User: Here are a nanobody and its target, a gammaproteobacterial 5-carboxymethyl-2-hydroxymuconate isomerase. How does the starting design sit?

Target: MPHCIIEYSATITESLPVEQLMHAVYKGANQSELFAAADIKVRACAYDEFYLPGAEHVFIHVNLKILSGRDLSQRKVLSDSVSNQLERLGIENAAITVEVTKIEKESYVKKITSVA

Starting nanobody: QVQLVESGGGLVQAGGSLRLACIASGRTISDYDMAWFRQAPGKEREFVAAIASSFGLTYYGESVKGRFTISRDNAKNTVYLQMNRLKPEDTAVYFCAATGLVIIPDFRESDVDFWGQGTQVTVSS

A model of the two together, with the target as the first chain:
């Protein structure tokens, strides 16, 4: 169970399909070895309007929401692994940021519905 | 430690078809992005096709686009390369490759973590 949430500058998809952003994040999360591959969930939201004060023209921000119980070292491995795969995409003048957010295990619910 | 073994190469007439297989052992390919490269005599290795471990992403070299199809079967730990409408210029040793890096359209041999031994494909006129 991680929920990997990608926010990004809409103009990135003029040269890079969103599936490649999602795959990079998926691969980084999987290679952290903290999760089963089948539990990794990824989604992305484009922003048409944003402000970046420096030389960067675009941004990619990832929030990795994970259940509590991992220590700081594990969370740093996770964020480093995801950021490294994103950097490989070669997007020029991009601000790439990754954070890890702890989900309170005691109030988290997962239900899977089926079609009969 | 991934071991990759290619098969399915051989001699074929121009216009014919071949299906290459790459069987992995040691680790499951579900954790790796996979690719095929080829090397003709006296030339550098060139990218042929790549397939991501997820999201349905595939990439093809320009010279094979529309003729070759890469696919994977995780249950058999195998990657395939279907080669149709073969030309003499497709003659090469074909290598299976695995990477821990995300595949990109400008995928280079320096990005590869593990190589197979190669299988010869010869296309006669």
């Amino acid at each position: 169970m991680p929920h990997c949430i990608i926010e990004y500058s809409a103009t990135i998809t003029e040269s890079l399909p969103v599936e490649q952003l999602m795959h990079a994040v998926y691969k980084g999360a999987n290679q952290s070895e903290l999760f089963a591959a089948a539990d990794i969930k990824v989604r992305a939201c484009a922003y048409d309007e944003f402000y970046l004060p420096g030389a960067e023209h675009v941004f990619i921000h990832v929030n990795l929401k994970i259940l509590s119980g991992r220590d700081l070292s594990q969370r740093k491995v996770l964020s480093d692994s995801v950021s490294n795969q994103l950097e490989r995409l070669g997007i020029e003048n991009a601000a790439i940021t990754v954070e890890v957010t702890k989900i309170e295990k005691e109030s988290y619910v997962k239900k899977i519905t089926s079609v009969a | 430690q991934v071991q990759l073994v290619e098969s399915g190469g051989g001699l074929v007439q121009a216009g014919g078809s071949l299906r290459l297989a790459c069987i992995a052992s040691g680790r499951t390919i579900s954790d790796y992005d996979m690719a095929w490269f080829r090397q003709a005599p006296g030339k550098e290795r060139e990218f042929v096709a790549a397939i991501a471990s997820s999201f349905g992403l595939t990439y093809y070299g320009e010279s094979v686009k529309g003729r070759f199809t890469i696919s994977r079967d995780n249950a058999k730990n195998t990657v395939y390369l279907q080669m149709n409408r073969l030309k003499p210029e497709d003659t090469a040793v074909y290598f299976c490759a695995a990477t821990g890096l995300v595949i990109i359209p400008d995928f280079r041999e320096s990005d590869v973590d593990f190589w197979g031994q190669g299988t010869q494909v010869t296309v006669s006129s």

Model: It lies across a mostly helical surface. Numbering is sequential along each chain, not an antibody scheme. In CDR1, D33 forms a salt bridge with target K27 and a hydrogen bond with target H23. CDR2 gathers around that histidine, packing against it through A52, F55 and L57. In CDR3, V102 nestles among target H23, A24, R88 and L89, the loop's backbone makes hydrogen bonds to the target, and D111 pairs with target R88.

All structures and outcomes here are computed, not measured, so real binding may differ.

User: What does V102F do in the first round?

Model: Predicted affinity is far lower. Besides packing between the target's helices, the valine hydrogen-bonds through its backbone to target Q85 and R88. With phenylalanine, the model finds no reliable pose, which suggests that the ring is too large for this recess. The valine stays.

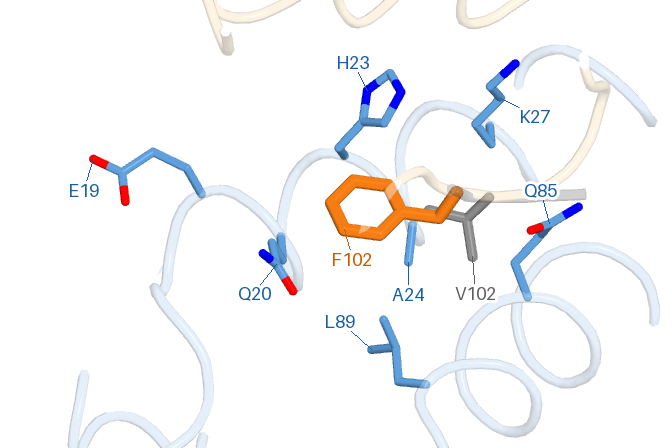
V102F beside target H23, A24, Q85 and L89, with the old side chain gray, the new one orange and target residues blue. Only one of the repeated predictions is pictured each time, with dashes for its possible hydrogen bonds; the text counts only contacts that most of the models share.

User: And V102W?

Model: It also comes out far behind in the prediction. The binding arrangement is again uncertain, so there are no new contacts to interpret. Tryptophan is bulkier still, and probably cannot fit where valine meets target A24 and L89.

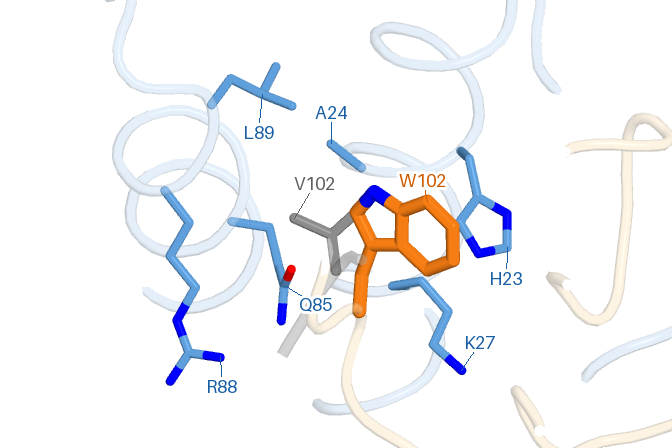
V102W with target H23, A24, R88 and L89.

User: What about D31E, in CDR1?

Model: Computed binding is about the same. The aspartate hydrogen-bonds to target N30, whereas the longer glutamate gives up that bond and only grazes target K27. That particular bond therefore seems dispensable. With nothing gained, the starting sequence remains the working design.

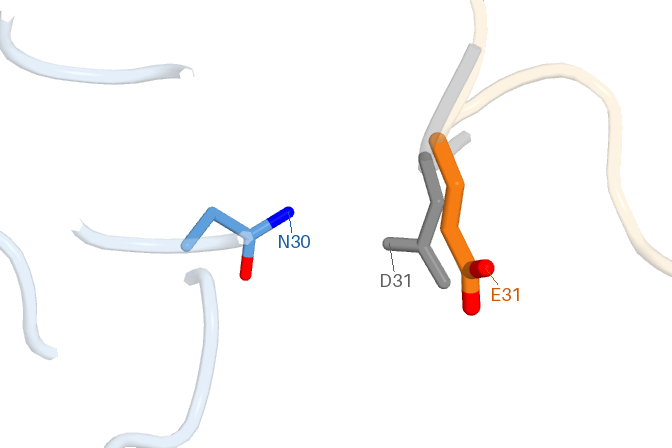
D31E and target N30.

User: How does L57I fare, in CDR2?

Model: It outperforms the starting design in silico. Leucine lies against target E19, Q20 and H23, and isoleucine keeps only E19 and H23, while binder F55 loses touch with target V42. Fewer contacts do not explain a gain, though branching nearer the backbone may suit the local shape. L57I enters the working design.

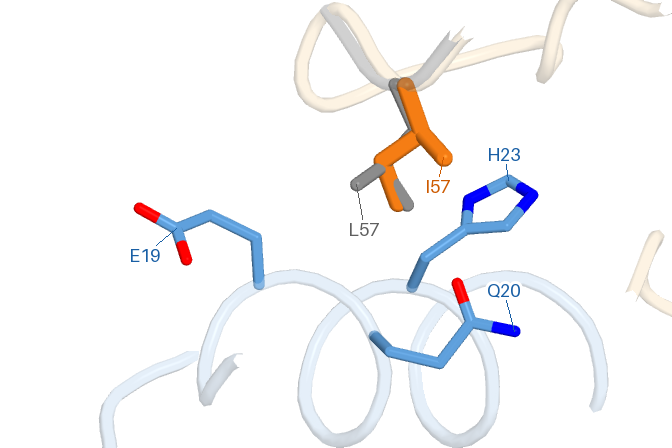
L57I with target E19, Q20 and H23.

User: What happens with F107W, in CDR3?

Model: Predicted affinity is lower. Both rings merely brush target R88, so the contacts offer no clear cause. The larger ring might disturb how CDR3 folds against the nanobody itself. The working design keeps F107.

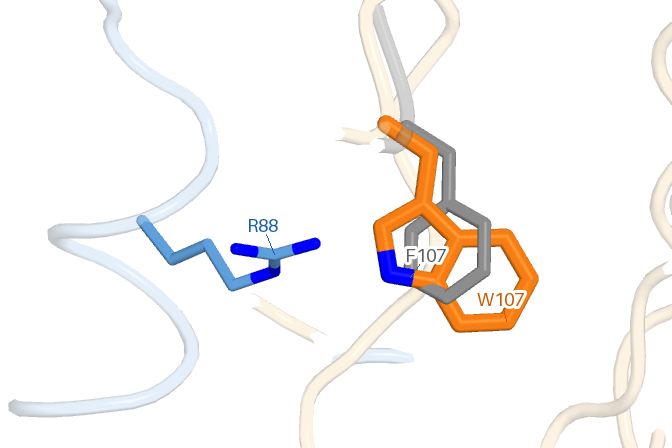
F107W and target R88.

User: And L101Y, in the same loop?

Model: Computed binding goes down. Leucine packs against target R88, whose long side chain offers a nonpolar stretch below its charged tip. Tyrosine skims target K27, Q31, Q85 and R88 without settling on any, although binder I57 picks up target Q20. One snug contact appears to be worth more than several glancing ones, and L101 stays.

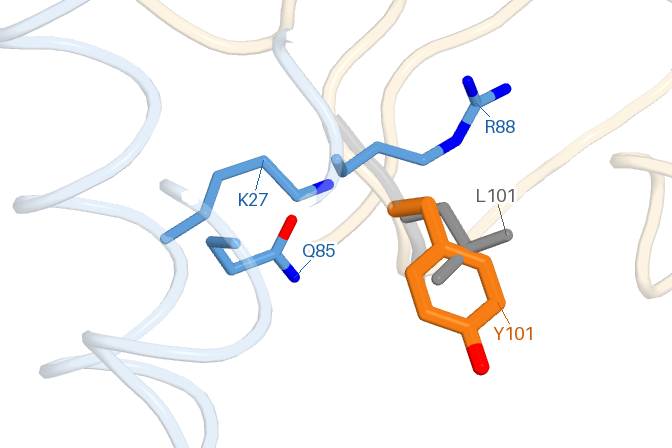
L101Y with target K27, Q85 and R88.

User: What does I57N do?

Model: It underperforms the working design by a wide margin in silico. Isoleucine rests on target E19 and H23, but asparagine yields no dependable pose. Since leucine and isoleucine both support an interface, this position probably needs a hydrophobic side chain, even though its target neighbours are polar.

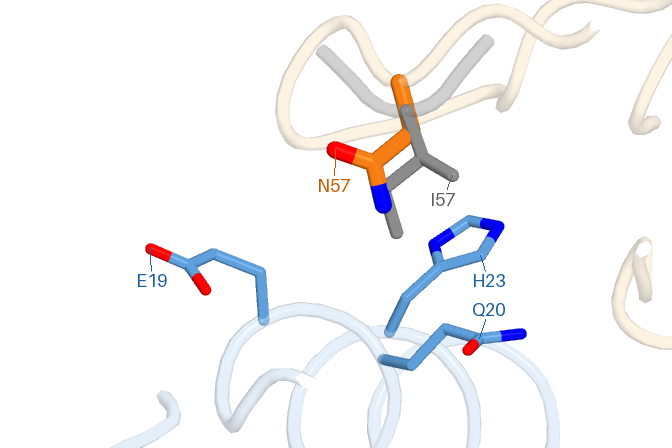
I57N with target E19, Q20 and H23.

User: How about S54T, in CDR2?

Model: This change comes out ahead in the prediction. Like serine, threonine hydrogen-bonds to target H23 and packs against target Y26. Next door, binder F55 trades target Y26 for E19. The added methyl group may fill a little space or steady the loop while preserving the hydroxyl. The working design now carries S54T/L57I.

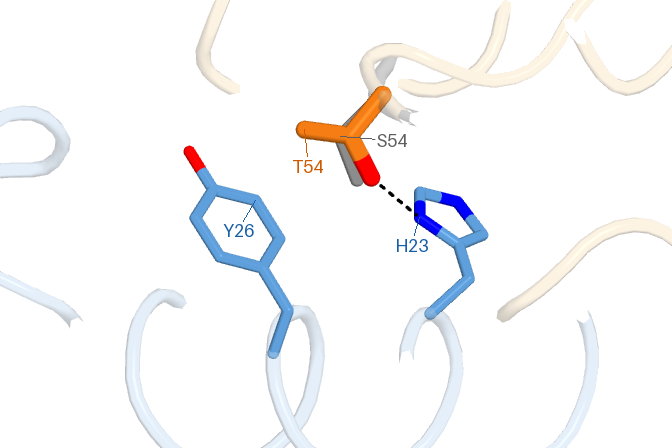
S54T with target H23 and Y26.

User: What comes of F107L?

Model: Predicted affinity is essentially unchanged. Leucine, like phenylalanine, makes only marginal contact with target R88. The position apparently does not need a ring, and neither a smaller nor a larger side chain has helped. F107 is retained.

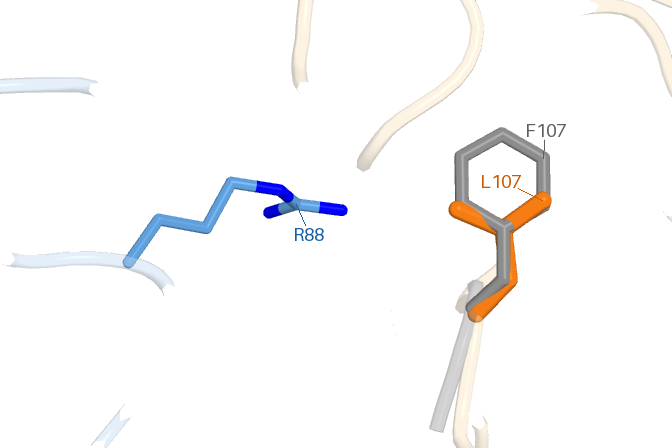
F107L and target R88.

User: And S30I, in CDR1?

Model: Computed binding goes up. The serine hardly reaches target Y26 and N30, whereas isoleucine packs against target A37. Alanine's methyl group is a natural partner for an aliphatic side chain, so the gain plausibly comes from a new hydrophobic contact at the edge of the site. The working design becomes S30I/S54T/L57I.

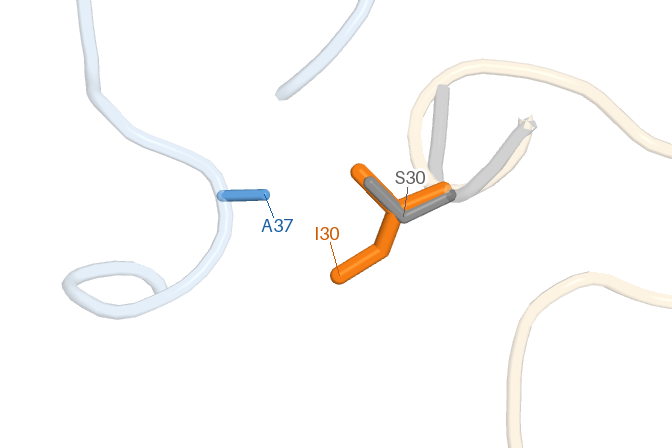
S30I and target A37.

User: What is the result for T54F?

Model: It comes out behind in the prediction. Phenylalanine still lies against target Y26 but loses threonine's hydrogen bond and packing with target H23. Binder V102 also exchanges its packing on target Q85 for H23. The ring has no hydroxyl to offer the histidine, which likely contributes to the loss. T54 stays.

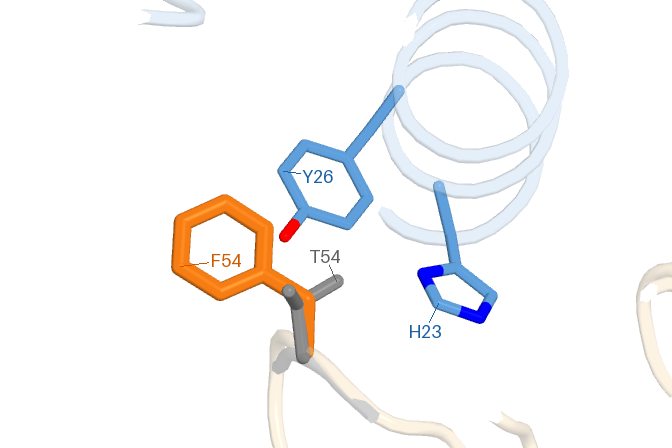
T54F with target H23 and Y26.

User: How does V102L do?

Model: Predicted affinity is much lower. In the working design, valine packs against target A24, Q85, R88 and L89. Leucine keeps the backbone hydrogen bonds and reaches target H23, but no longer packs on Q85 or R88, and binder D111 loses its packing on R88 too. New contacts from binder I57 to target Q20 and from the binder's G100 backbone to target K27 do not compensate. Taken with the aromatic changes, this suggests that even one extra carbon is too much, so valine remains.

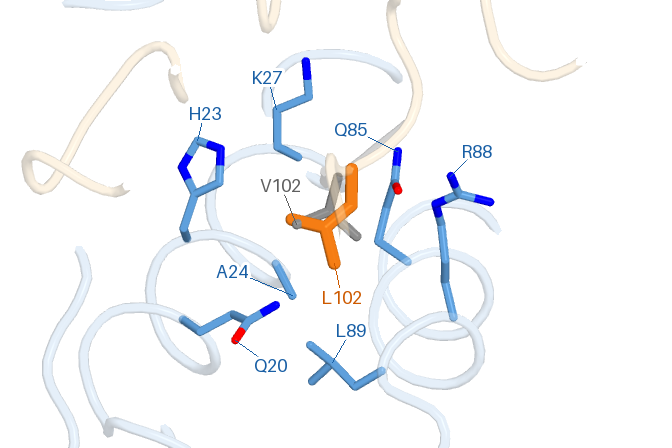
V102L with target H23, A24, Q85, R88 and L89.

User: What about T54W?

Model: It underperforms in silico. Tryptophan packs against target H23 and Y26 and extends to V42, while the binder's I30 backbone gains a hydrogen bond to Y26. However, threonine's hydrogen bond to H23 disappears, as does binder V102's packing on target Q85. Both aromatic replacements share these losses, pointing to a small hydroxyl-bearing residue as the better fit. The threonine is kept.

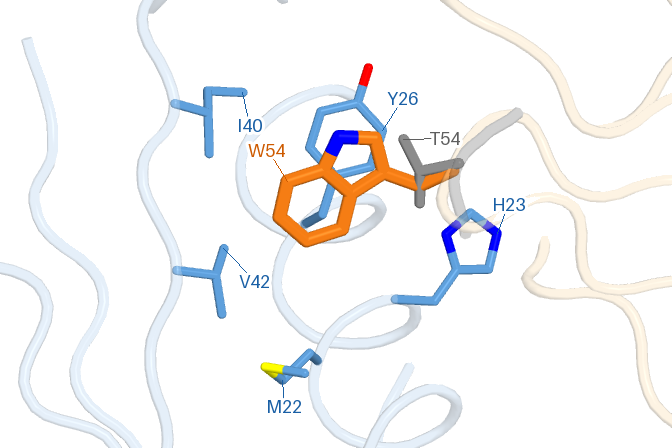
T54W with target H23, Y26 and V42.

User: And A52Y, in CDR2?

Model: Computed binding goes down sharply. Alanine sits directly against target H23. Tyrosine touches both H23 and Q20, but binder I57 loses H23, and binder V102 loses its packing on target A24 and Q85. The large ring seems to wedge other parts of the nanobody away from the surface. A52 stays.

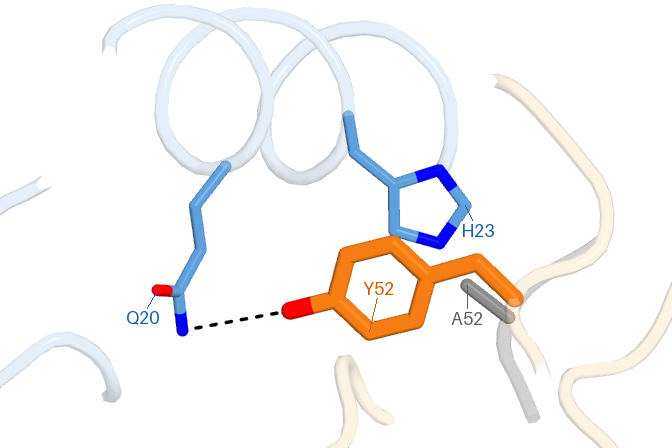
A52Y with target Q20 and H23.

User: What does Y32V do, in CDR1?

Model: Predicted affinity is lower. Neither side chain does more than graze target K27, but neighbouring binder D31 rearranges: its backbone hydrogen bond moves from target Q31 to K27, and it packs against target A37. The tyrosine may help shape CDR1, though the contacts leave the cause open. It remains in the working design.

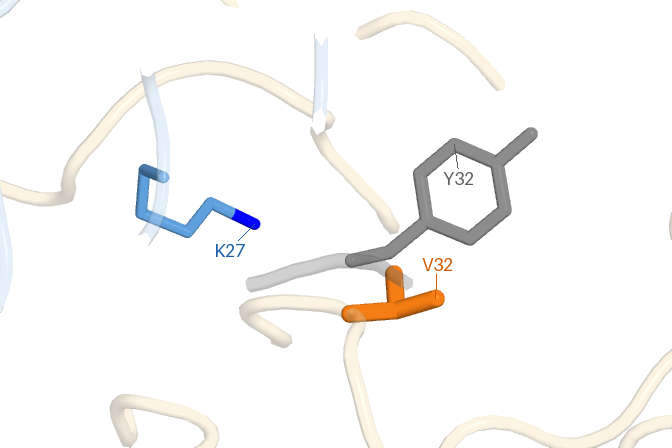
Y32V and target K27.

User: How does S53R fare, in CDR2?

Model: It comes out far behind in the prediction. Serine lies just within reach of target H23, Y26 and K27. Arginine only brushes target Y26 and A37, and the nanobody shifts its pose. Binder F55 gains target Y26 and V42, and binder I57 gains target Q20, but CDR1 loses its hydrogen bonds from D31 to target N30 and Q31 and from D33 to target H23. A long, positive side chain near target K27 may suit neither the space nor the charge. S53 is kept.

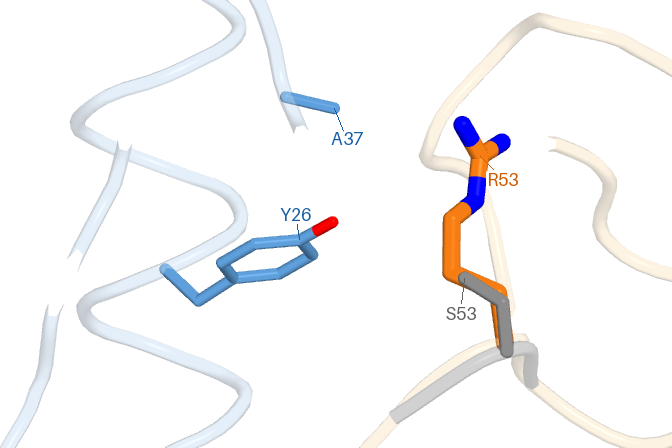
S53R with target Y26 and A37, the old binder laid onto the new pose.

User: Which design is best overall?

Model: The one carrying S30I/S54T/L57I. Its predicted affinity is far higher than the starting design's, and its interface is modelled with confidence.

Final nanobody: QVQLVESGGGLVQAGGSLRLACIASGRTIIDYDMAWFRQAPGKEREFVAAIASTFGITYYGESVKGRFTISRDNAKNTVYLQMNRLKPEDTAVYFCAATGLVIIPDFRESDVDFWGQGTQVTVSS

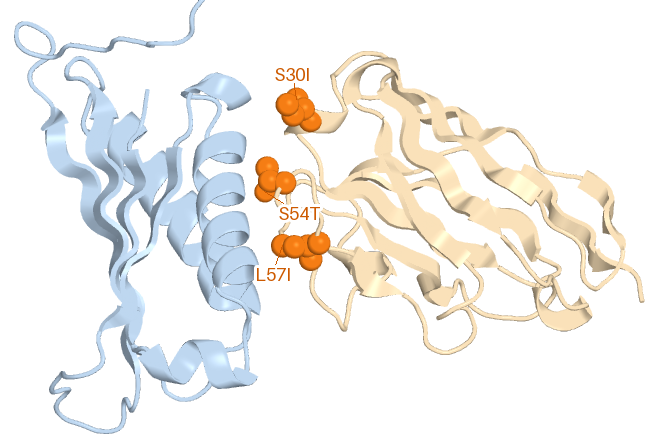
The whole final complex, with the target pale blue, the binder pale orange and the side chains that differ from the start as orange spheres.

User: So what does this target want from a binder?

Model: The predictions favor a close fit around two target residues, H23 and R88. Around H23, they favor a small binder residue at 52, threonine at 54 for its hydrogen bond, and a hydrophobic residue at 57, with isoleucine the best tried. Around R88, they favor valine at binder position 102 and leucine at 101. At the rim, isoleucine at binder position 30 adds packing on target A37.

The modelled interface also holds salt bridges from binder D33 to target K27 and from binder D111 to target R88, along with packing by binder F55 and I104, a hydrogen bond from binder Y59 to target Q20, and hydrogen bonds from the CDR3 backbone. The side chains at 33, 55, 59, 104 and 111 are never varied, so their importance is only inferred.

On the binder, positions 31 and 107 tolerate glutamate and leucine respectively, without benefit. The predictions argue against asparagine at 57, valine at 32, tyrosine at 101, tryptophan at 107 and, as a general pattern, added bulk in the core: aromatic rings at 52 or 54, arginine at 53, or anything larger than valine at 102.